# Case Study: A Helical Minibinder Against a C-Type Lectin Domain

The target is a C-type lectin domain-containing protein from Galliformes, and the binder is an 89-residue minibinder.

Target sequence: MQPSLILVLTLLCMASALHPAPWQTVEVTVGTEEGSKQHFAVVKSPRTYQRAQSYCQDVYKGHLASVHSTATNEQLRKLAATYTYFSLWIGAVTTCKNGSWKTSWEDLSPWNYANWAAGQPCRLFTTCTVLSPRDGLWRSRICFQLRPFICQY

Starting binder sequence: NKEEKIEVLDEIAKEFGKNYDADEEIFEFIYDFFMELIEDNDELSDENADKLIEKFADRAKKNGLSDESRKAAVELFKAMLKKLIKRLQ

The two are predicted to dock like this:
Amino acid sequence: MQPSLILVLTLLCMASALHPAPWQTVEVTVGTEEGSKQHFAVVKSPRTYQRAQSYCQDVYKGHLASVHSTATNEQLRKLAATYTYFSLWIGAVTTCKNGSWKTSWEDLSPWNYANWAAGQPCRLFTTCTVLSPRDGLWRSRICFQLRPFICQY
Amino acid sequence: NKEEKIEVLDEIAKEFGKNYDADEEIFEFIYDFFMELIEDNDELSDENADKLIEKFADRAKKNGLSDESRKAAVELFKAMLKKLIKRLQ
Repeated sequence: MQPSLILVLTLLCMASALHPAPWQTVEVTVGTEEGSKQHFAVVKSPRTYQRAQSYCQDVYKGHLASVHSTATNEQLRKLAATYTYFSLWIGAVTTCKNGSWKTSWEDLSPWNYANWAAGQPCRLFTTCTVLSPRDGLWRSRICFQLRPFICQY
Repeated sequence: NKEEKIEVLDEIAKEFGKNYDADEEIFEFIYDFFMELIEDNDELSDENADKLIEKFADRAKKNGLSDESRKAAVELFKAMLKKLIKRLQ
């Protein structure tokens, strides 16, 4: 598995030499309410949640995106909508901990914003979170599904 | 190749999303099934279409969709599959 990822990254670098920019990645810088800047990349090549997180770590030295404001959510929705119609992994996981269900960010940032669709998140088992480019709302999905995703770095 | 099939699927989904008032969950269920077909290299052809539609209908029944949602999902899947096959020719 690790050798295959290294080969894919090597081939992507070679493909970049044949194209002006990465064909499946778009980077955007987003200002936060605190004035800091964050960089995001939409990756169209679908992966399971865990493989998407590993990709963000290995390629961008980052993680699946955390979202902390309506403004950032809308910017990511609009960015993703230019590249895919389907919902994308973001870095939130819902787990049962000490008898209660909690959702948390992969980057361990504060859980201070959510944009859940009605009846979400699912609290029956561990689920991963997608952001829909159609409505910007978040929904629970089975973590083994193959989906495009958003890295933050 | 798989990337081409995914790109065509995205285009078709965008087109149907403009013209159908389909529930988000139905589109997402159809997407997951198409991704399984693409990853398994299932044949996307007119000859195989009826088999794929039957397989999809069985999956929708087993996943506990309401009868209304299941009928809508099968109709939408059938239409999207037909267009996908045509575009991949």

Structures and effects alike are computed: each effect reflects an interface score from a structure prediction model, and none has been confirmed by experiment.

## L9->F

The first mutation replaced a leucine in the binder's helix 1. In the starting design, L9 packed against F86, an aromatic residue in a target loop. With L9->F, the binder may well bind the target more avidly, by a plain margin in the prediction. F9 still packed on F86, and nearby K14 of the binder also came to rest on the target's T84. A likely reason is that phenylalanine offers a larger, aromatic surface to an aromatic partner. The mutant became the working design.

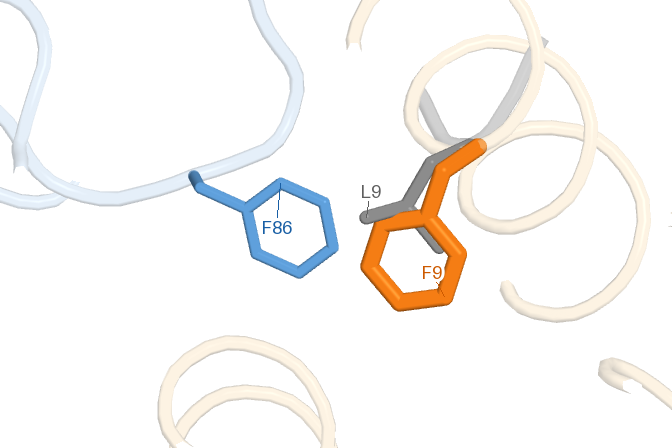
Close-up of L9->F, with the old side chain in gray, the new one in orange and the target's F86 in blue. These views use one predicted model apiece and draw its polar contacts as dashes; the text goes by what most predictions agree on, which may be fewer bonds.

## A13->V + E24->K

A13, in helix 1, packed on the target's Y85 and F86. E24, in helix 2, hydrogen-bonded to S132 and formed salt bridges with R134 and R139, although it also lay near the like-charged D135. A13->V + E24->K vs. the working design, predicted binding: a large advantage to the working design. The model gave no reliable placement for either new side chain, so no contacts can be compared. Lysine would put a positive charge where the target already presents two arginines, and repulsion is a reasonable inference. The share due to valine is unknown. The working design stayed as it was.

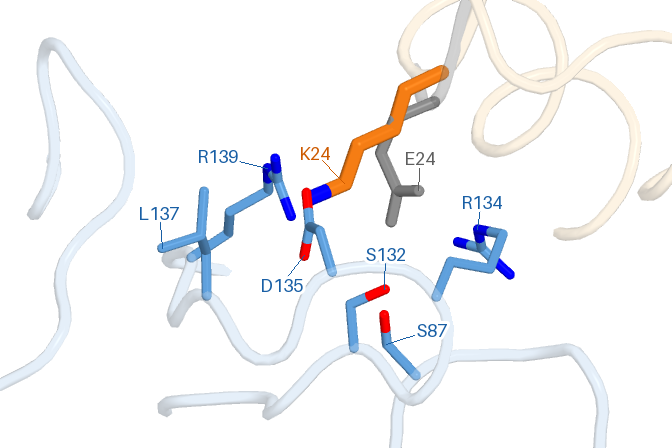
Close-up of E24->K laid onto the earlier design's pose, with the target's S132, R134, D135 and R139 among the residues drawn.

## D10->S + F27->H

D10, in helix 1, hydrogen-bonded to T84 and to the backbone of Y85, and packed on T84. F27, in helix 2, packed on Y85. The D10->S + F27->H change is predicted to hurt binding badly. S10 kept no lasting contact with the target, while H27 stayed on Y85 and even gained a hydrogen bond to it. K14 also lost its packing on T84 and Y85. The loss of aspartate's contacts probably mattered, since serine is smaller and uncharged, but the pair was never separated. The working design was kept.

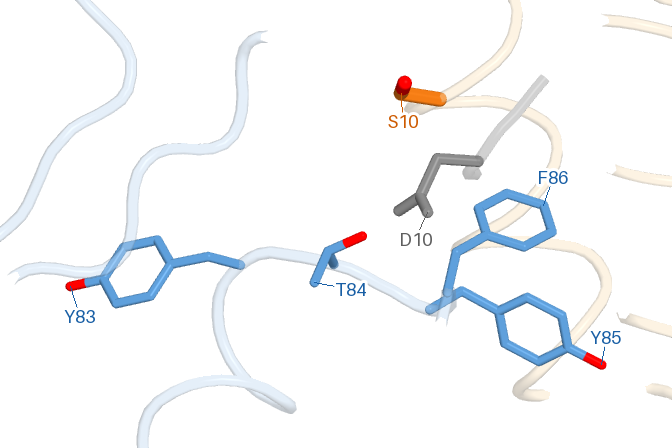
Close-up of D10->S, with the target's Y83, T84, Y85 and F86.

## F27->A + N41->Y

F27 again packed on Y85, while N41, in a loop after helix 2, had no steady contact with the target. With F27->A + N41->Y, the binder may well bind the target less avidly, by a plain margin. A27 still met Y85, and Y41 found no steady partner. Elsewhere, E25 lost its salt bridge with R139, while E7 gained packing on W23 and D10 on F86. Alanine's much smaller surface is a plausible cause, though N41->Y cannot be excluded. The mutant was set aside.

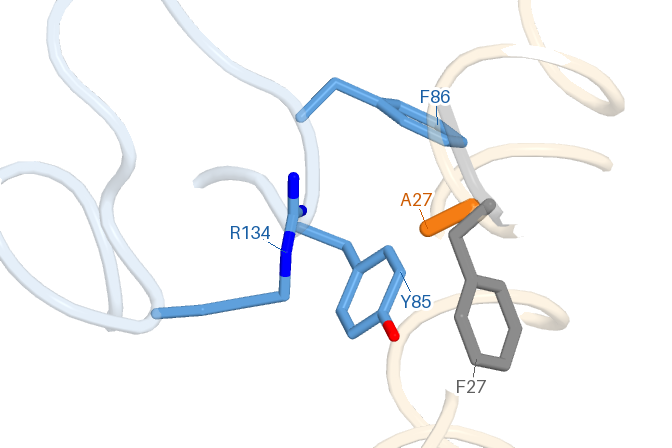
Close-up of F27->A, with the target's Y85, F86 and R134.

## E28->I

E28, in helix 2, reached both the side chain and the backbone of S87 with hydrogen bonds, packed on R134, and formed salt bridges with R134 and R147. E28->I vs. the working design, predicted binding: a large advantage to the working design. No trustworthy pose emerged for I28. Here a single mutation isolates the effect: isoleucine has neither charge nor hydrogen-bonding groups, so it probably left the arginines without a partner. The working design did not change.

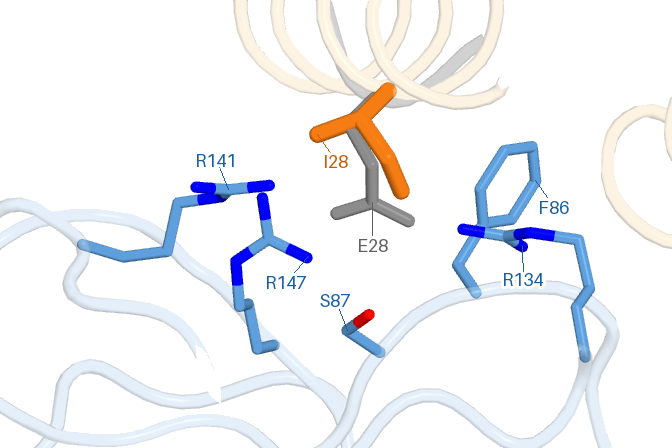
Close-up of E28->I laid onto the earlier design's pose, with the target's S87, R134, R141 and R147 among the residues drawn.

## A22->I + N63->E

A22 lies in the loop between helices 1 and 2, and N63 in helix 3; neither had a steady contact with the target. The A22->I + N63->E change is predicted to help binding, by a plain margin. I22 only grazed Y85, and E63 remained without a target contact. The larger shifts were indirect: F27 now also packed on F86 and R134, and D10 on F86, while A13 let go of F86. The added hydrophobic bulk of I22 may have contributed, but the contacts do not settle which mutation helped. Both were carried into the new working design.

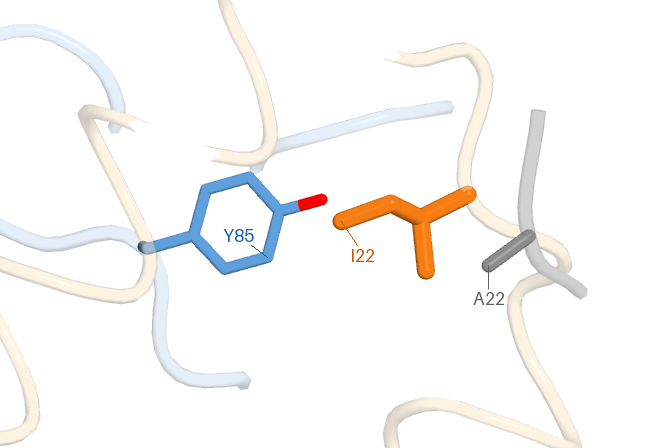
Close-up of A22->I, with the target's Y85.

## K14->I + D32->N

K14, in helix 1, hydrogen-bonded to the backbone of Y83 and packed on T84, despite sitting near the like-charged K44. D32, in helix 2, hydrogen-bonded to Q145 and formed a salt bridge with R147. With K14->I + D32->N, the binder may well bind the target far less avidly, according to the model. Neither replacement could be placed with confidence. Isoleucine cannot replace lysine's hydrogen bond, and neutral asparagine cannot replace aspartate's salt bridge; either loss could have contributed. The working design stood.

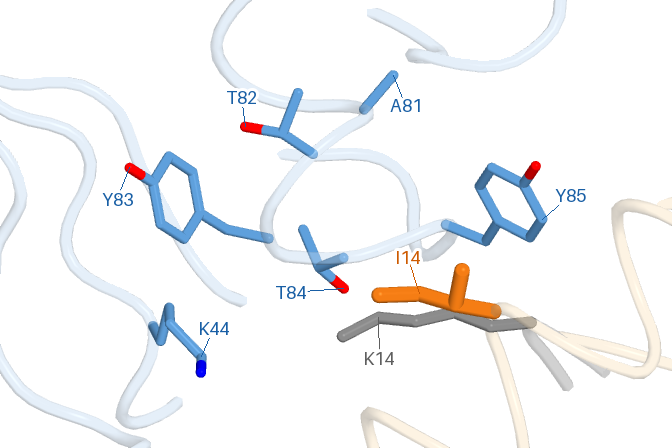
Close-up of K14->I, with the target's K44, Y83, T84 and Y85 among the residues drawn.

## E24->W

E24 still hydrogen-bonded to S132 and bridged R134 and R139, with D135 close by. E24->W vs. the working design, predicted binding: a large advantage to the working design. W24 packed on R134 but made none of the former polar contacts. D10, over in helix 1, also lost its contacts with T84 and the backbone of Y85. Tryptophan is bulky and uncharged, so it probably could not make up for the lost salt bridges. The mutant was not carried forward.

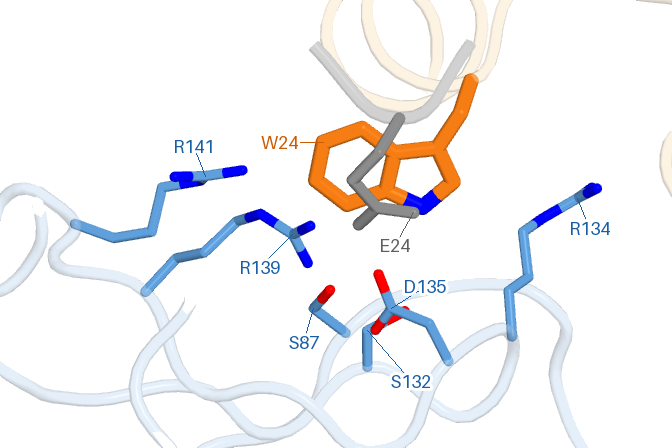
Close-up of E24->W, with the target's S132, R134, D135 and R139 among the residues drawn.

## E3->V + F27->M

E3, near the start of helix 1, made only marginal contact with S45. F27 packed on Y85, F86 and R134. The E3->V + F27->M change is predicted to hurt binding, by a plain margin. V3 gained packing on P22 and W23, whereas M27 kept Y85 and F86 but lost R134. Methionine lacks an aromatic ring, which may explain part of the drop, though the two mutations were not tested apart. The working design remained.

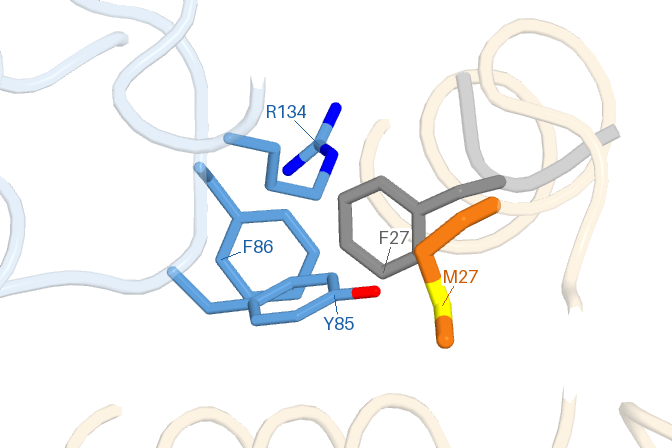
Close-up of F27->M, with the target's Y85, F86 and R134.

## E7->M + E28->N

E7, in helix 1, had no steady contact in this working design. E28 hydrogen-bonded to S87, packed on R141, and formed salt bridges with R134, R141 and R147. With E7->M + E28->N, the binder may well bind the target far less avidly, in the model's estimate. Neither new residue had a dependable pose. Asparagine is polar but uncharged, so the loss of E28's salt bridges is the likelier cause, with M7's part unresolved. The working design was retained.

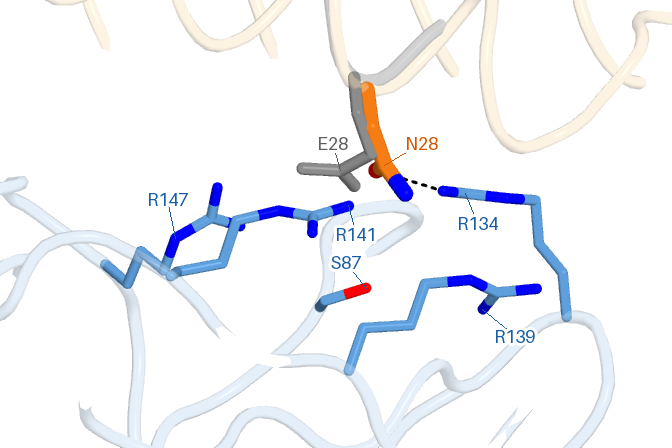
Close-up of E28->N, with the target's S87, R134, R141 and R147 among the residues drawn.

## K14->R + F27->P

K14 still hydrogen-bonded to the backbone of Y83 and packed on T84, near K44. F27 packed on Y85, F86 and R134. K14->R + F27->P vs. the working design, predicted binding: a large advantage to the working design. R14 packed on Y83, T84 and Y85 but lost the hydrogen bond, and P27 lost F86. Proline commonly disrupts helices, and F27 sits within one, so it is the stronger suspect, though the pair leaves this unproven. Neither mutation was kept.

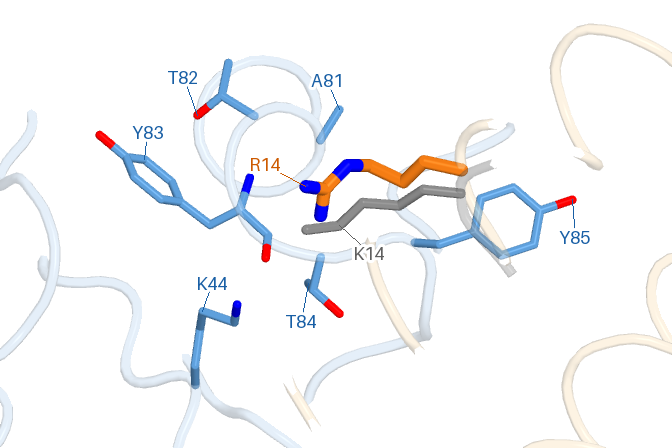
Close-up of K14->R, with the target's K44, Y83, T84 and Y85 among the residues drawn.

## F9->A + D10->E

F9 packed on F86. Its neighbor D10 hydrogen-bonded to T84 and the backbone of Y85, and packed on T84 and F86. The F9->A + D10->E change is predicted to hurt binding badly. E10 reproduced every one of D10's contacts, but A9 hardly reached F86. The loss of aromatic bulk at position 9 is therefore the likelier reason, though the longer acid may have had a cost the contacts do not show. The working design was unchanged.

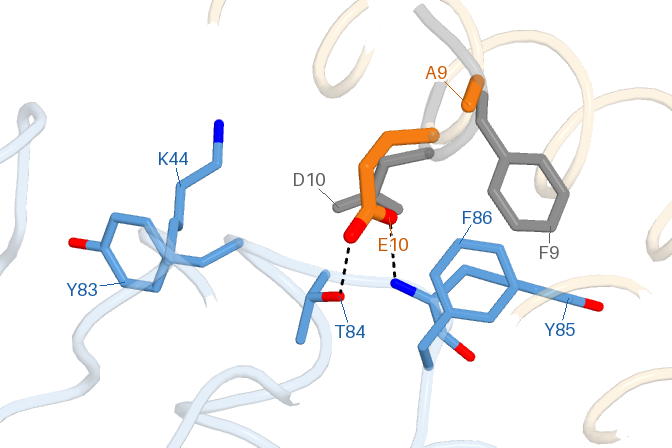
Close-up of F9->A + D10->E, with the target's T84, Y85 and F86 among the residues drawn.

## A13->I + E24->Q

A13 packed on Y85, and E24 kept its hydrogen bond to S132 and its salt bridges with R134 and R139. With A13->I + E24->Q, the binder may well bind the target far less avidly, by the model's reckoning. Neither side chain was confidently placed. Glutamine is close to glutamate in size but carries no charge, which suggests that the charge matters; isoleucine's extra bulk could equally have caused trouble. The working design held.

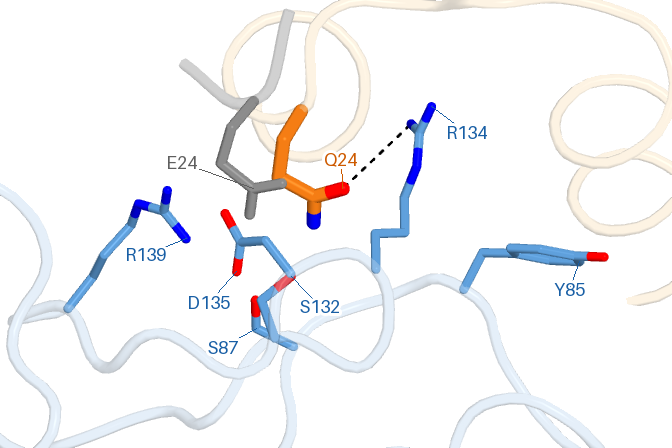
Close-up of E24->Q, with the target's S132, R134, D135 and R139 among the residues drawn.

## E7->D + E28->D

E7 had no steady contact, while E28 hydrogen-bonded to S87, packed on R141, and bridged R134, R141 and R147. E7->D + E28->D vs. the working design, predicted binding: a plain advantage to the variant. D7 packed on W23 and formed a salt bridge with K44. D28 gave up S87 and R134, kept R141 and R147, and gained a hydrogen bond to Q145. Both mutations preserved negative charge beside basic residues, a likely reason they were tolerated, but their separate shares are unknown. Together they entered the working design.

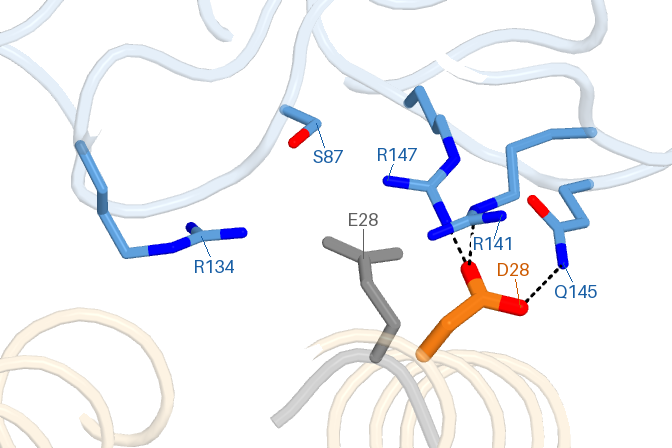
Close-up of E28->D, with the target's S87, R134, R141, Q145 and R147.

## F9->L

F9 packed on F86. The F9->L change is predicted to hurt binding badly. L9 still packed on F86, while A13 shifted from Y85 to F86 and E24 regained its hydrogen bond to S132. Losing the aromatic ring is the probable cause, but the listed contacts do not explain so large a drop. The working design was not replaced.

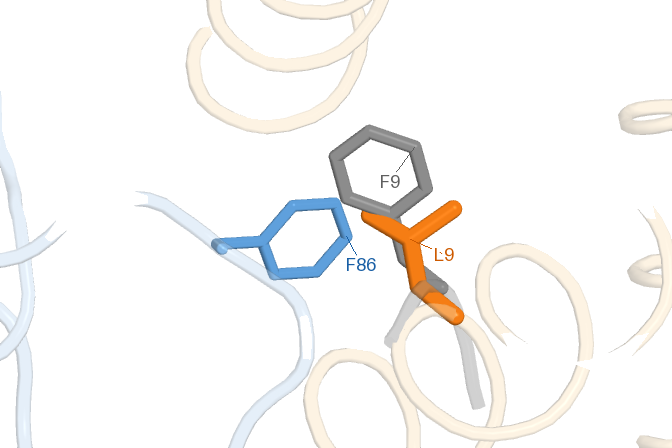
Close-up of F9->L, with the target's F86.

## The Final Design

The best design overall is therefore the E7->D + E28->D mutant, which also carries L9->F, A22->I and N63->E. It is predicted to bind far better than the starting design.

Final binder sequence: NKEEKIDVFDEIAKEFGKNYDIDEEIFDFIYDFFMELIEDNDELSDENADKLIEKFADRAKKEGLSDESRKAAVELFKAMLKKLIKRLQ

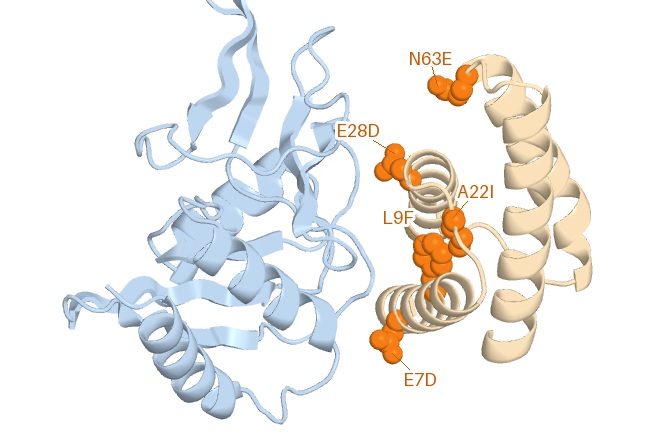
The whole final complex, with the target in pale blue, the binder in pale orange and the side chains that differ from the start as orange spheres.

## What This Target Wants From a Binder

The predictions favor two adjoining kinds of surface. The first is aromatic and lies on the target's Y85 and F86. Position 9 wants phenylalanine: leucine was predicted worse in both directions of the swap, and alanine fared badly alongside D10->E. Position 27 also seems to want phenylalanine, since histidine, alanine, methionine and proline all fell short, though always with a second mutation.

The second is basic, built around R134, R139, R141 and R147, and calls for acids on helix 2. At position 24, tryptophan alone was far worse, and lysine and glutamine failed in pairs, so glutamate is favored. Position 28 needs a negative charge: isoleucine failed alone and asparagine in a pair, while aspartate succeeded alongside E7->D. At position 7, aspartate can pair with K44, but its own contribution is unproven.

Between these surfaces, D10 is best left alone, as are A13 and K14, although every test of them was paired. What to avoid is clearest at the arginines: hydrophobic, neutral or positively charged replacements for the acids that face them.